Q: The target is the TOBE domain-containing protein of Marinisporobacter balticus, or possibly one domain of it: MGSPMDLYLNPKTAFAASFMGHCNLLSHETFQQVIALENVKEGFYAIRPENIGINLKENIEYTQNNYYFKGVVKRIIPQGNTIRYTVVVNGNLIDVDTLFEVNNQLTRNDDVYLSIDKELIIYFNSSKKIS

The starting minibinder is: SKILTVDEVVALVEARGAKADADGKAVAKKVIKILRESKAKGDTNHKAIEKVLKYTNPKRTEAAIELARIVLLGLSHEN

Here is the predicted structure of the unmutated complex.
């Protein structure tokens, strides 16, 4: 059996970084609409569904580390111990993955409050000319 | 450098599509078409990615998301 170091150094394992396959992939225009900011850096933003908080009630303890936004639940997909919610935010689809035991009471058409830690948003710079 | 050419990204999309079911194969073919047309028009990498995401994001399937990710990681630079 190979060592953990072998898995770490294998470029095919690193290349198959499958976590990104469950990301909300947003242009900067879409990201701006979702978080309702006037200016964001040109490029693309990736947000993992499990890093988005979702609640029926507004969080009264706001922090500067988070963005907060609102949406309407469109679709609910049970995935075992997690649930995937598709939420409409200013006309944009955002997936949110949460533990079943934490958020099993949301229904389609619920108005919901969303949050994301700014440190968990992945920025991609694509302004350079490459062709 | 870390950024791939459009042709290199097309090859990766093709390889991933070959392993997909019928719906994923169709998405891969469309993504390849978008990338090739974008290259022919002289689009920036930003514009090429934007066109791909406009097509793939509404799909909400694992294959579509993975193909979009390949394009994004291939044609852009993570900070």
């Amino acid at each position: 059996m190979g060592s953990p170091m072998d898995l770490y150094l294998n470029p095919k394992t690193a290349f198959a970084a499958s976590f990104m396959g469950h990301c909300n992939l947003l242009s900067h225009e879409t990201f701006q609409q979702v978080i309702a900011l006037e200016n964001v850096k040109e490029g693309f933003y990736a947000i993992r569904p499990e890093n988005i908080g979702i609640n029926l009630k507004e969080n009264i303890e706001y922090t500067q580390n988070n963005y907060y936004f609102k949406g309407v639940v469109k679709r609910i997909i049970p995935q075992g111990n997690t649930i995937r919610y598709t939420v409409v935010v200013n006309g944009n689809l955002i997936d949110v993955d949460t533990l079943f035991e934490v958020n099993n009471q949301l229904t389609r058409n619920d108005d919901v409050y969303l949050s994301i830690d700014k440190e968990l948003i992945i920025y991609f710079n694509s302004s350079k000319k490459i062709s | 450098s870390k950024i791939l050419t459009v042709d290199e990204v097309v090859a990766l999309v093709e390889a991933r599509g070959a392993k997909a079911d019928a719906d994923g194969k169709a998405v891969a073919k469309k993504v390849i078409k978008i990338l090739r047309e974008s290259k022919a028009k002289g689009d920036t990498n930003h514009k090429a990615i934007e066109k791909v995401l406009k097509y793939t994001n509404p799909k909400r399937t694992e294959a579509a998301i993975e193909l979009a990710r390949i394009v994004l990681l291939g044609l852009s630079h993570e900070n």

A: Every structure and binding outcome here is predicted, and none is measured.

Q: The first mutant of the binder is I65->M + L75->F, both in helix 4. I65 only grazes the target's H22, C23 and L25, and L75 has no lasting contact. What happens?

A: It comes out ahead in the prediction and becomes the incumbent. M65 rests against the target's H22, while F75 brushes its S126 and S127. The larger side chains may fill spare room, though neither can be credited alone.

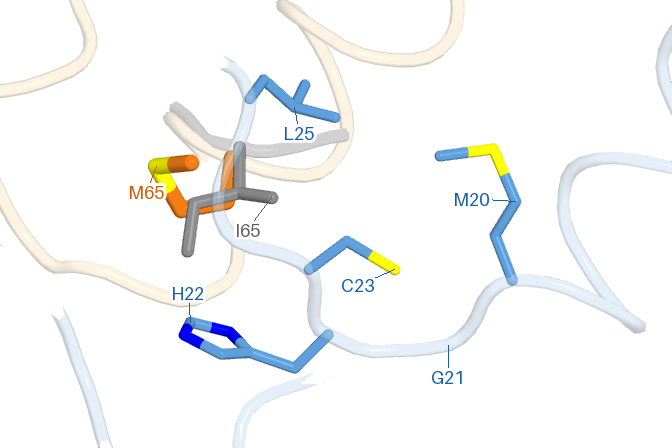
I65->M beside the target's H22, C23 and L25, with the old side chain gray, the new one orange and target residues blue. The close-ups each come from a single predicted structure, whose polar contacts are dashed; the text goes by what most predictions agree on, which may be fewer bonds.

Q: What about H46->L + I49->F, in helix 3? Both residues lie against the target's F44, and H46 also touches its G43 and hydrogen-bonds to its S126.

A: Predicted affinity is much lower. L46 adds contact with the target's H28 and E42, and F49 with its L25, but the binder's L53 leaves F44 and its N57 loses a hydrogen bond to L25's backbone. The new ring may crowd an already snug patch.

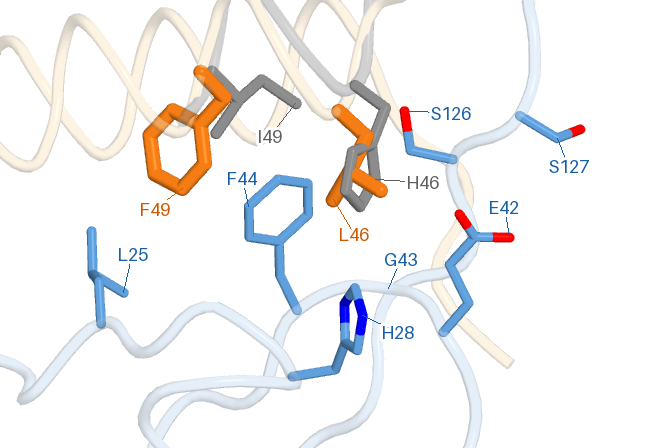
H46->L + I49->F near the target's L25, G43 and F44.

Q: And V6->L + I49->Y? V6, in helix 1, touches the target's S131, and I49 sits on its F44.

A: The calculation strongly disfavors it. No reliable pose emerges, so contacts cannot explain the result. A ring at 49 is again a suspect, but L6 could contribute.

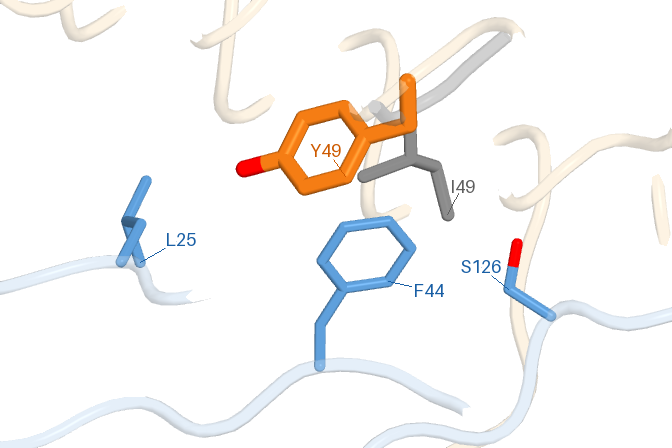
I49->Y with the target's L25, F44 and S126.

Q: How does N45->G + R69->A fare? N45, in helix 3, skims the target's S127 and K129. R69, in helix 4, lies along its M20 and G21, hydrogen-bonding to G21's backbone.

A: Predicted affinity is higher, and both mutations are kept. G45 makes a backbone-to-backbone hydrogen bond with the target's S127, and A69 nestles against its A17 and M20. Smaller side chains may let the chains approach more closely, although the binder's H46 and E62 lose polar contacts.

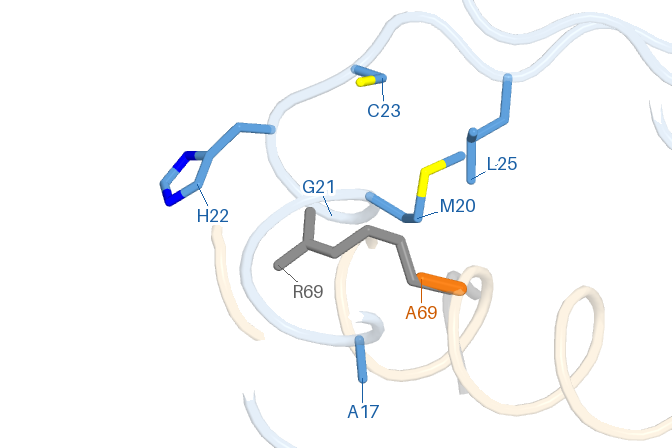
R69->A among the target's A17, M20 and G21.

Q: Next is K19->Y + H46->F + H77->T. K19, in helix 1, touches and hydrogen-bonds to the target's Y8, H46 covers its G43 and F44, and the loop residue H77 pairs backbones with its N125.

A: The prediction is about level, so the incumbent stays. Y19 still touches Y8, F46 spreads onto the target's S27, H28 and S126, and T77 keeps the backbone bond, which needs no particular side chain. Gains and losses may cancel.

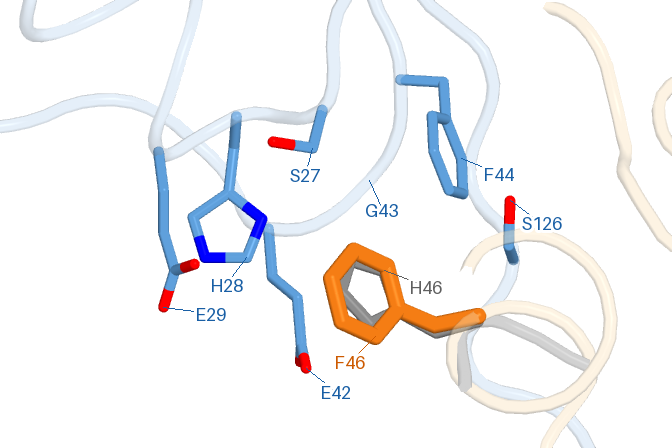
H46->F beside the target's H28, G43, F44 and S126.

Q: What comes of L35->V + L72->K? L35, in helix 2, hardly reaches the target's I130, while L72, in helix 4, fits against its L25, F44 and F124.

A: This mutant comes out far behind in the prediction. The pose shifts, with K72 ending up on the target's F19 and V35 making no stable contact. Burying a charge in that hydrophobic patch would be costly, which probably explains the move.

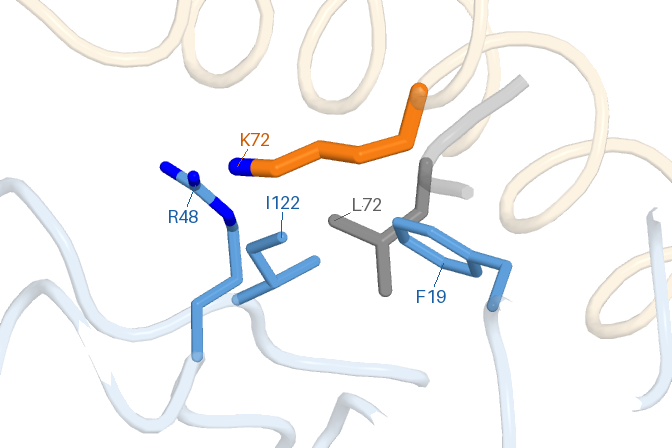
L72->K with the target's F19, R48 and I122, the old binder overlaid on the new pose.

Q: Consider R60->W + A68->M. R60, in a loop, forms a salt bridge with the target's D95 and leans on its L93 and like-charged R75. A68, in helix 4, just grazes its L25.

A: It is disfavored by the calculation. The binder shifts, and although M68 settles on L25, W60 only brushes the target's G21, C23, R84 and D95. Losing the polar anchor at D95 may contribute, as may the added bulk.

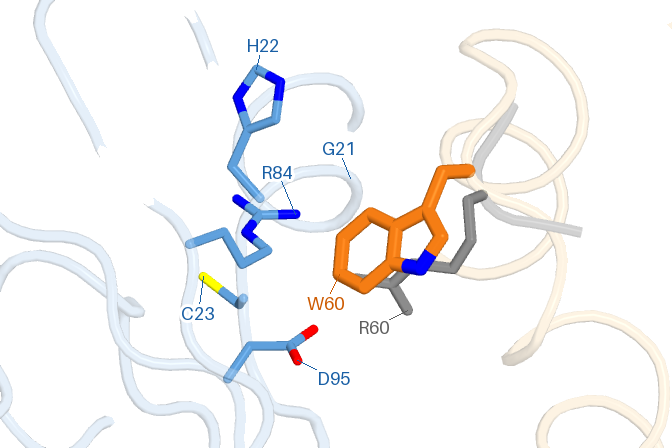
R60->W near the target's C23, R84 and D95, the old binder overlaid on the new pose.

Q: And A15->K + R60->Y? A15, in helix 1, touches the target's Y8, and R60 has the same salt bridge and neighbors.

A: Predicted affinity is lower. K15 loses Y8. Y60 lies against the target's R75 and hydrogen-bonds to its D95, but gives up L93. That loss may matter, though K15 could share the blame.

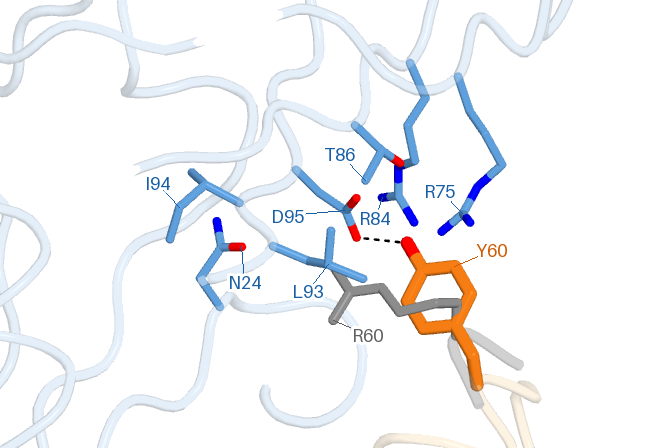
R60->Y with the target's R75, L93 and D95.

Q: What does R16->K + M65->I do? R16, in helix 1, is only just in reach of the target's Y8, and M65 now rests on its G21.

A: It comes out behind in the prediction. K16 has no persistent contact, and the restored I65 merely skims the target's H22, C23 and L25. Unbranched, flexible methionine may reach this surface better, but the lysine clouds the comparison.

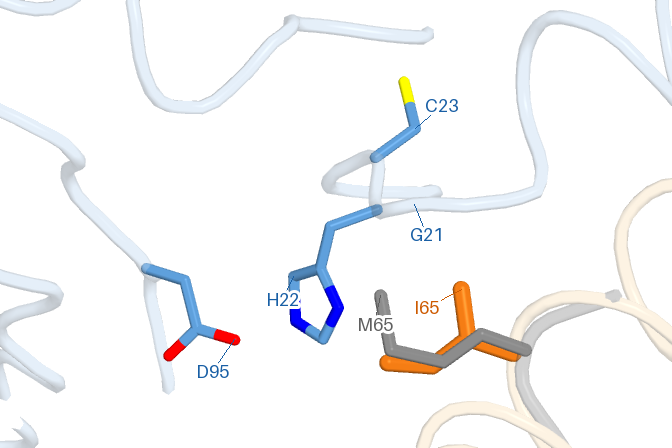
M65->I beside the target's G21, H22 and C23.

Q: Suppose the pair is R16->K + L35->F, with R16 grazing the target's Y8 and L35 its I130.

A: Predicted affinity is far lower. K16 drops its contact, F35 still hardly meets I130, and the binder's D43 loses a backbone bond to I130. These modest changes do not explain so large a fall.

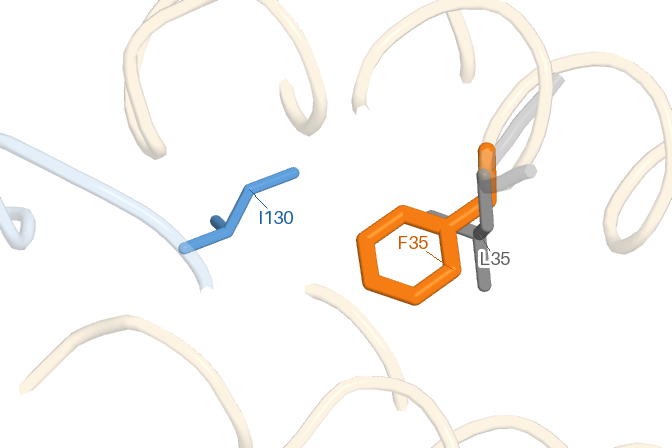
L35->F near the target's I130.

Q: How about A15->V + R16->L + K19->M, all in helix 1? Against the target's Y8, A15 sits close, R16 makes glancing contact and K19 forms a hydrogen bond.

A: The calculation disfavors this mutant. V15 touches the target's M5 and Y8, and L16 also meets Y8, but M19 cannot make the hydrogen bond. Extra hydrophobic contact here seems insufficient to help, and the contacts give no clear cause for the decline.

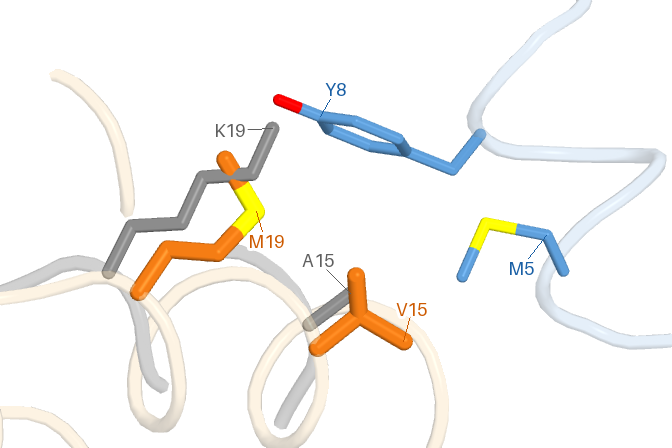
A15->V + K19->M facing the target's M5 and Y8.

Q: Then there is E50->D + L72->V. E50, in helix 3, lies near the target's like-charged E29, and L72 contacts its L25, F44 and F124.

A: Here predicted affinity is much lower. D50 remains near E29, while V72 leaves F44 and scarcely reaches L25 and F124. Together with the lysine mutant, this suggests that position 72 needs leucine's reach as well as its hydrophobicity.

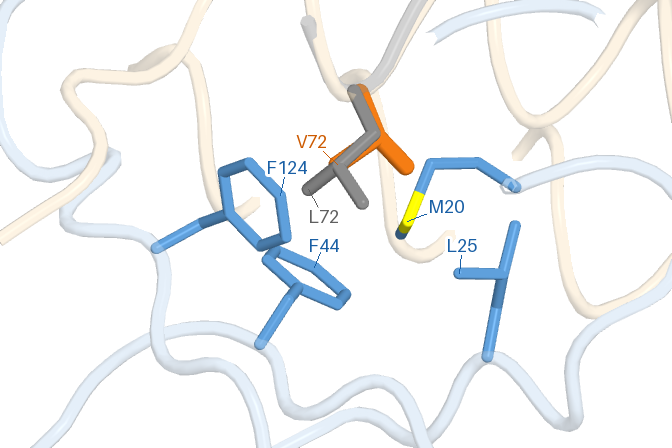
L72->V against the target's L25, F44 and F124.

Q: What of L73->D + S76->D? L73, in helix 4, contacts the target's A16, A17, M20 and F124. S76, in the following loop, touches its F124 and S126.

A: It is heavily disfavored by the calculation. The pose changes and D73 abandons those partners for the target's K12. D76 stays on F124, gaining a salt bridge to K12 and a hydrogen bond to the target's N125 backbone. These bonds probably cannot repay the lost hydrophobic packing.

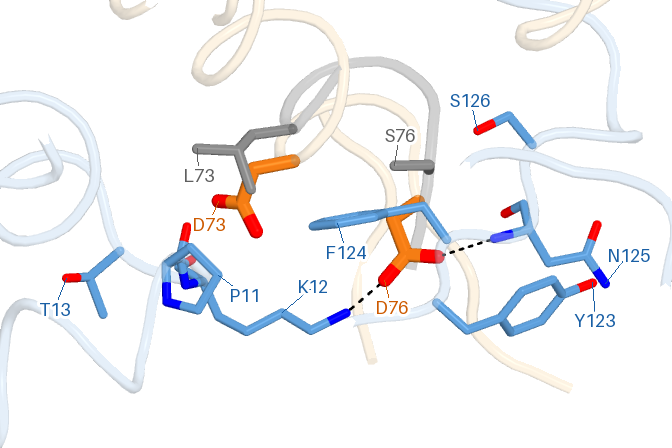
L73->D + S76->D near the target's K12, F124 and N125, the old binder overlaid on the new pose.

Q: Now take T44->S + H46->K + M65->Y. The binder's loop residue T44 touches the target's K128, H46 its G43 and F44, and M65 its G21.

A: This one comes out behind in the prediction. S44 keeps its contact, K46 forms a salt bridge with the target's E29, and Y65 hydrogen-bonds to its D95. Meanwhile, the binder's A11, A15 and E66 lose contacts, so the new bonds may come at the expense of overall fit.

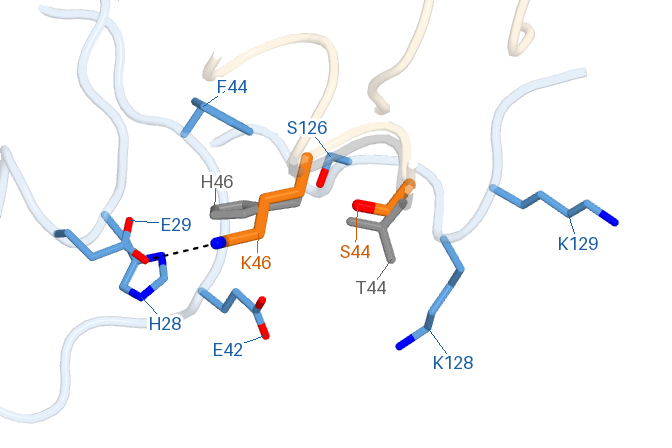
H46->K + T44->S with the target's E29, F44 and K128.

Q: What happens with V6->A + A69->E + S76->A? V6 touches the target's I130 and S131 and pairs backbones with S131. A69 sits on its A17 and M20, and S76 on its F124 and S126.

A: The calculation favors it, making it the incumbent. E69 lies against the target's F19 and hydrogen-bonds to the backbone of its M20 and G21. A76 keeps F124, while A6 only brushes its old partners. A carboxylate suits backbone NH groups, so E69 plausibly helps, though its effect is not isolated.

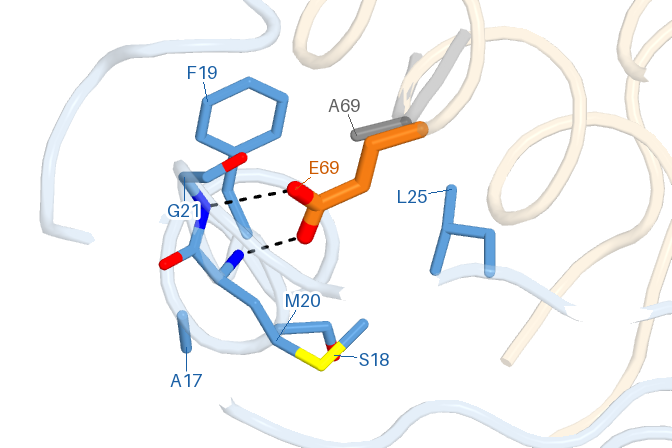
A69->E beside the target's F19, M20 and G21.

Q: And E69->K + L73->F? E69 has those backbone bonds, and L73 now contacts the target's F15, S18 and F124.

A: Predicted affinity is lower. K69 hydrogen-bonds to the backbone of the target's F19 and G21, and F73 keeps F15 and F124, but the binder's L72 loses the target's L25. The ring may disturb neighboring packing, or this loop may prefer an acceptor to a positive charge, which would fit the earlier gain when arginine was removed.

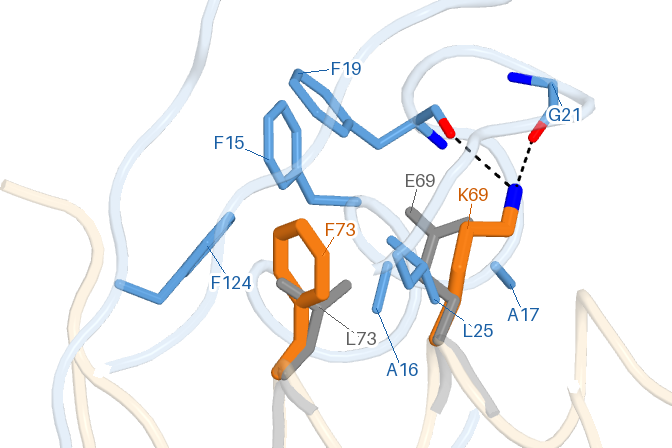
E69->K + L73->F among the target's F15, F19, G21 and F124.

Q: What about A15->M + R60->H + F75->M? A15 now has no lasting contact. R60 bridges to the target's D95 and touches its R75 and L93. The binder's F75 rests on the target's I130, with a backbone hydrogen bond to its S126.

A: Predicted affinity is essentially unchanged, and the incumbent stands. M15 reaches the target's M5, and M75 preserves F75's contacts. H60 hydrogen-bonds to the target's R75 and D95 and touches its T86 and L93. The salt bridge thus looks replaceable, perhaps provided that both a bond to D95 and contact with L93 survive.

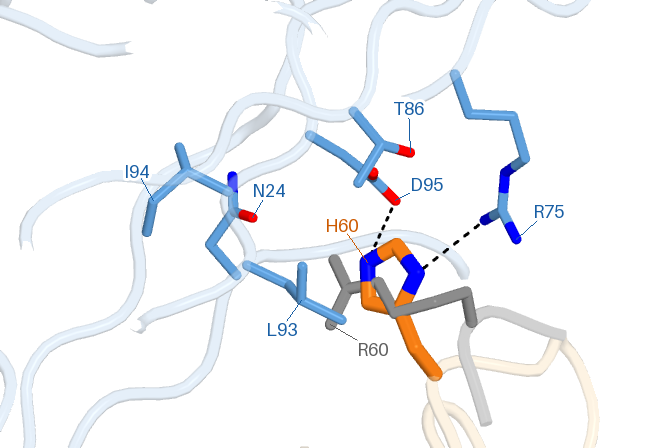
R60->H with the target's R75, T86, L93 and D95.

Q: Which design is best overall?

A: It carries V6->A + N45->G + I65->M + R69->E + L75->F + S76->A, and comes out far ahead of the start in the prediction, with a confidently modelled interface. Its sequence is: SKILTADEVVALVEARGAKADADGKAVAKKVIKILRESKAKGDTGHKAIEKVLKYTNPKRTEAAMELAEIVLLGFAHEN

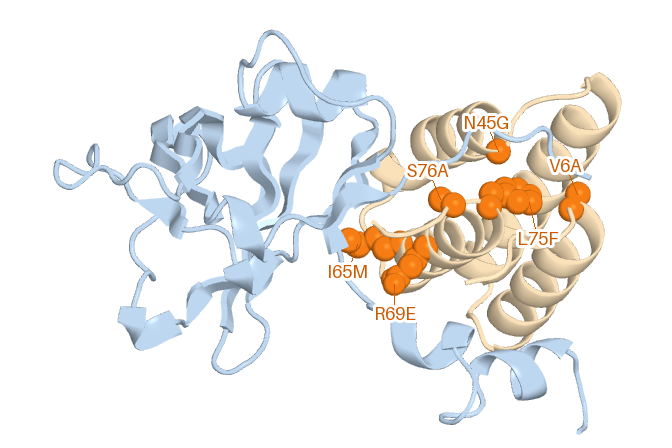
The final complex, with the target pale blue, the binder pale orange and side chains that differ from the start as orange spheres.

Q: What does this target want from a binder?

A: The predictions favor well-fitted aliphatic side chains at the center: the binder's I49, L53, L72 and L73 cover the target's F15, L25, F44 and F124. Around them, they favor methionine at 65, glutamate at 69 facing the target's M20 and G21 backbone, and arginine or histidine at 60 reaching its D95 and L93. Binder residues 43 to 46 and 75 to 79 make backbone hydrogen bonds along the target's C-terminal stretch, where glycine at 45, alanine at 76 and phenylalanine or methionine at 75 appear to fit.

The calculation disfavors mutants with rings at 49 or 73, large aromatics at 60, charge at 72 or 73, or a shorter side chain at 72, and new salt bridges do not make up for disturbed packing. Since every mutant combines mutations, each single-position preference remains an inference.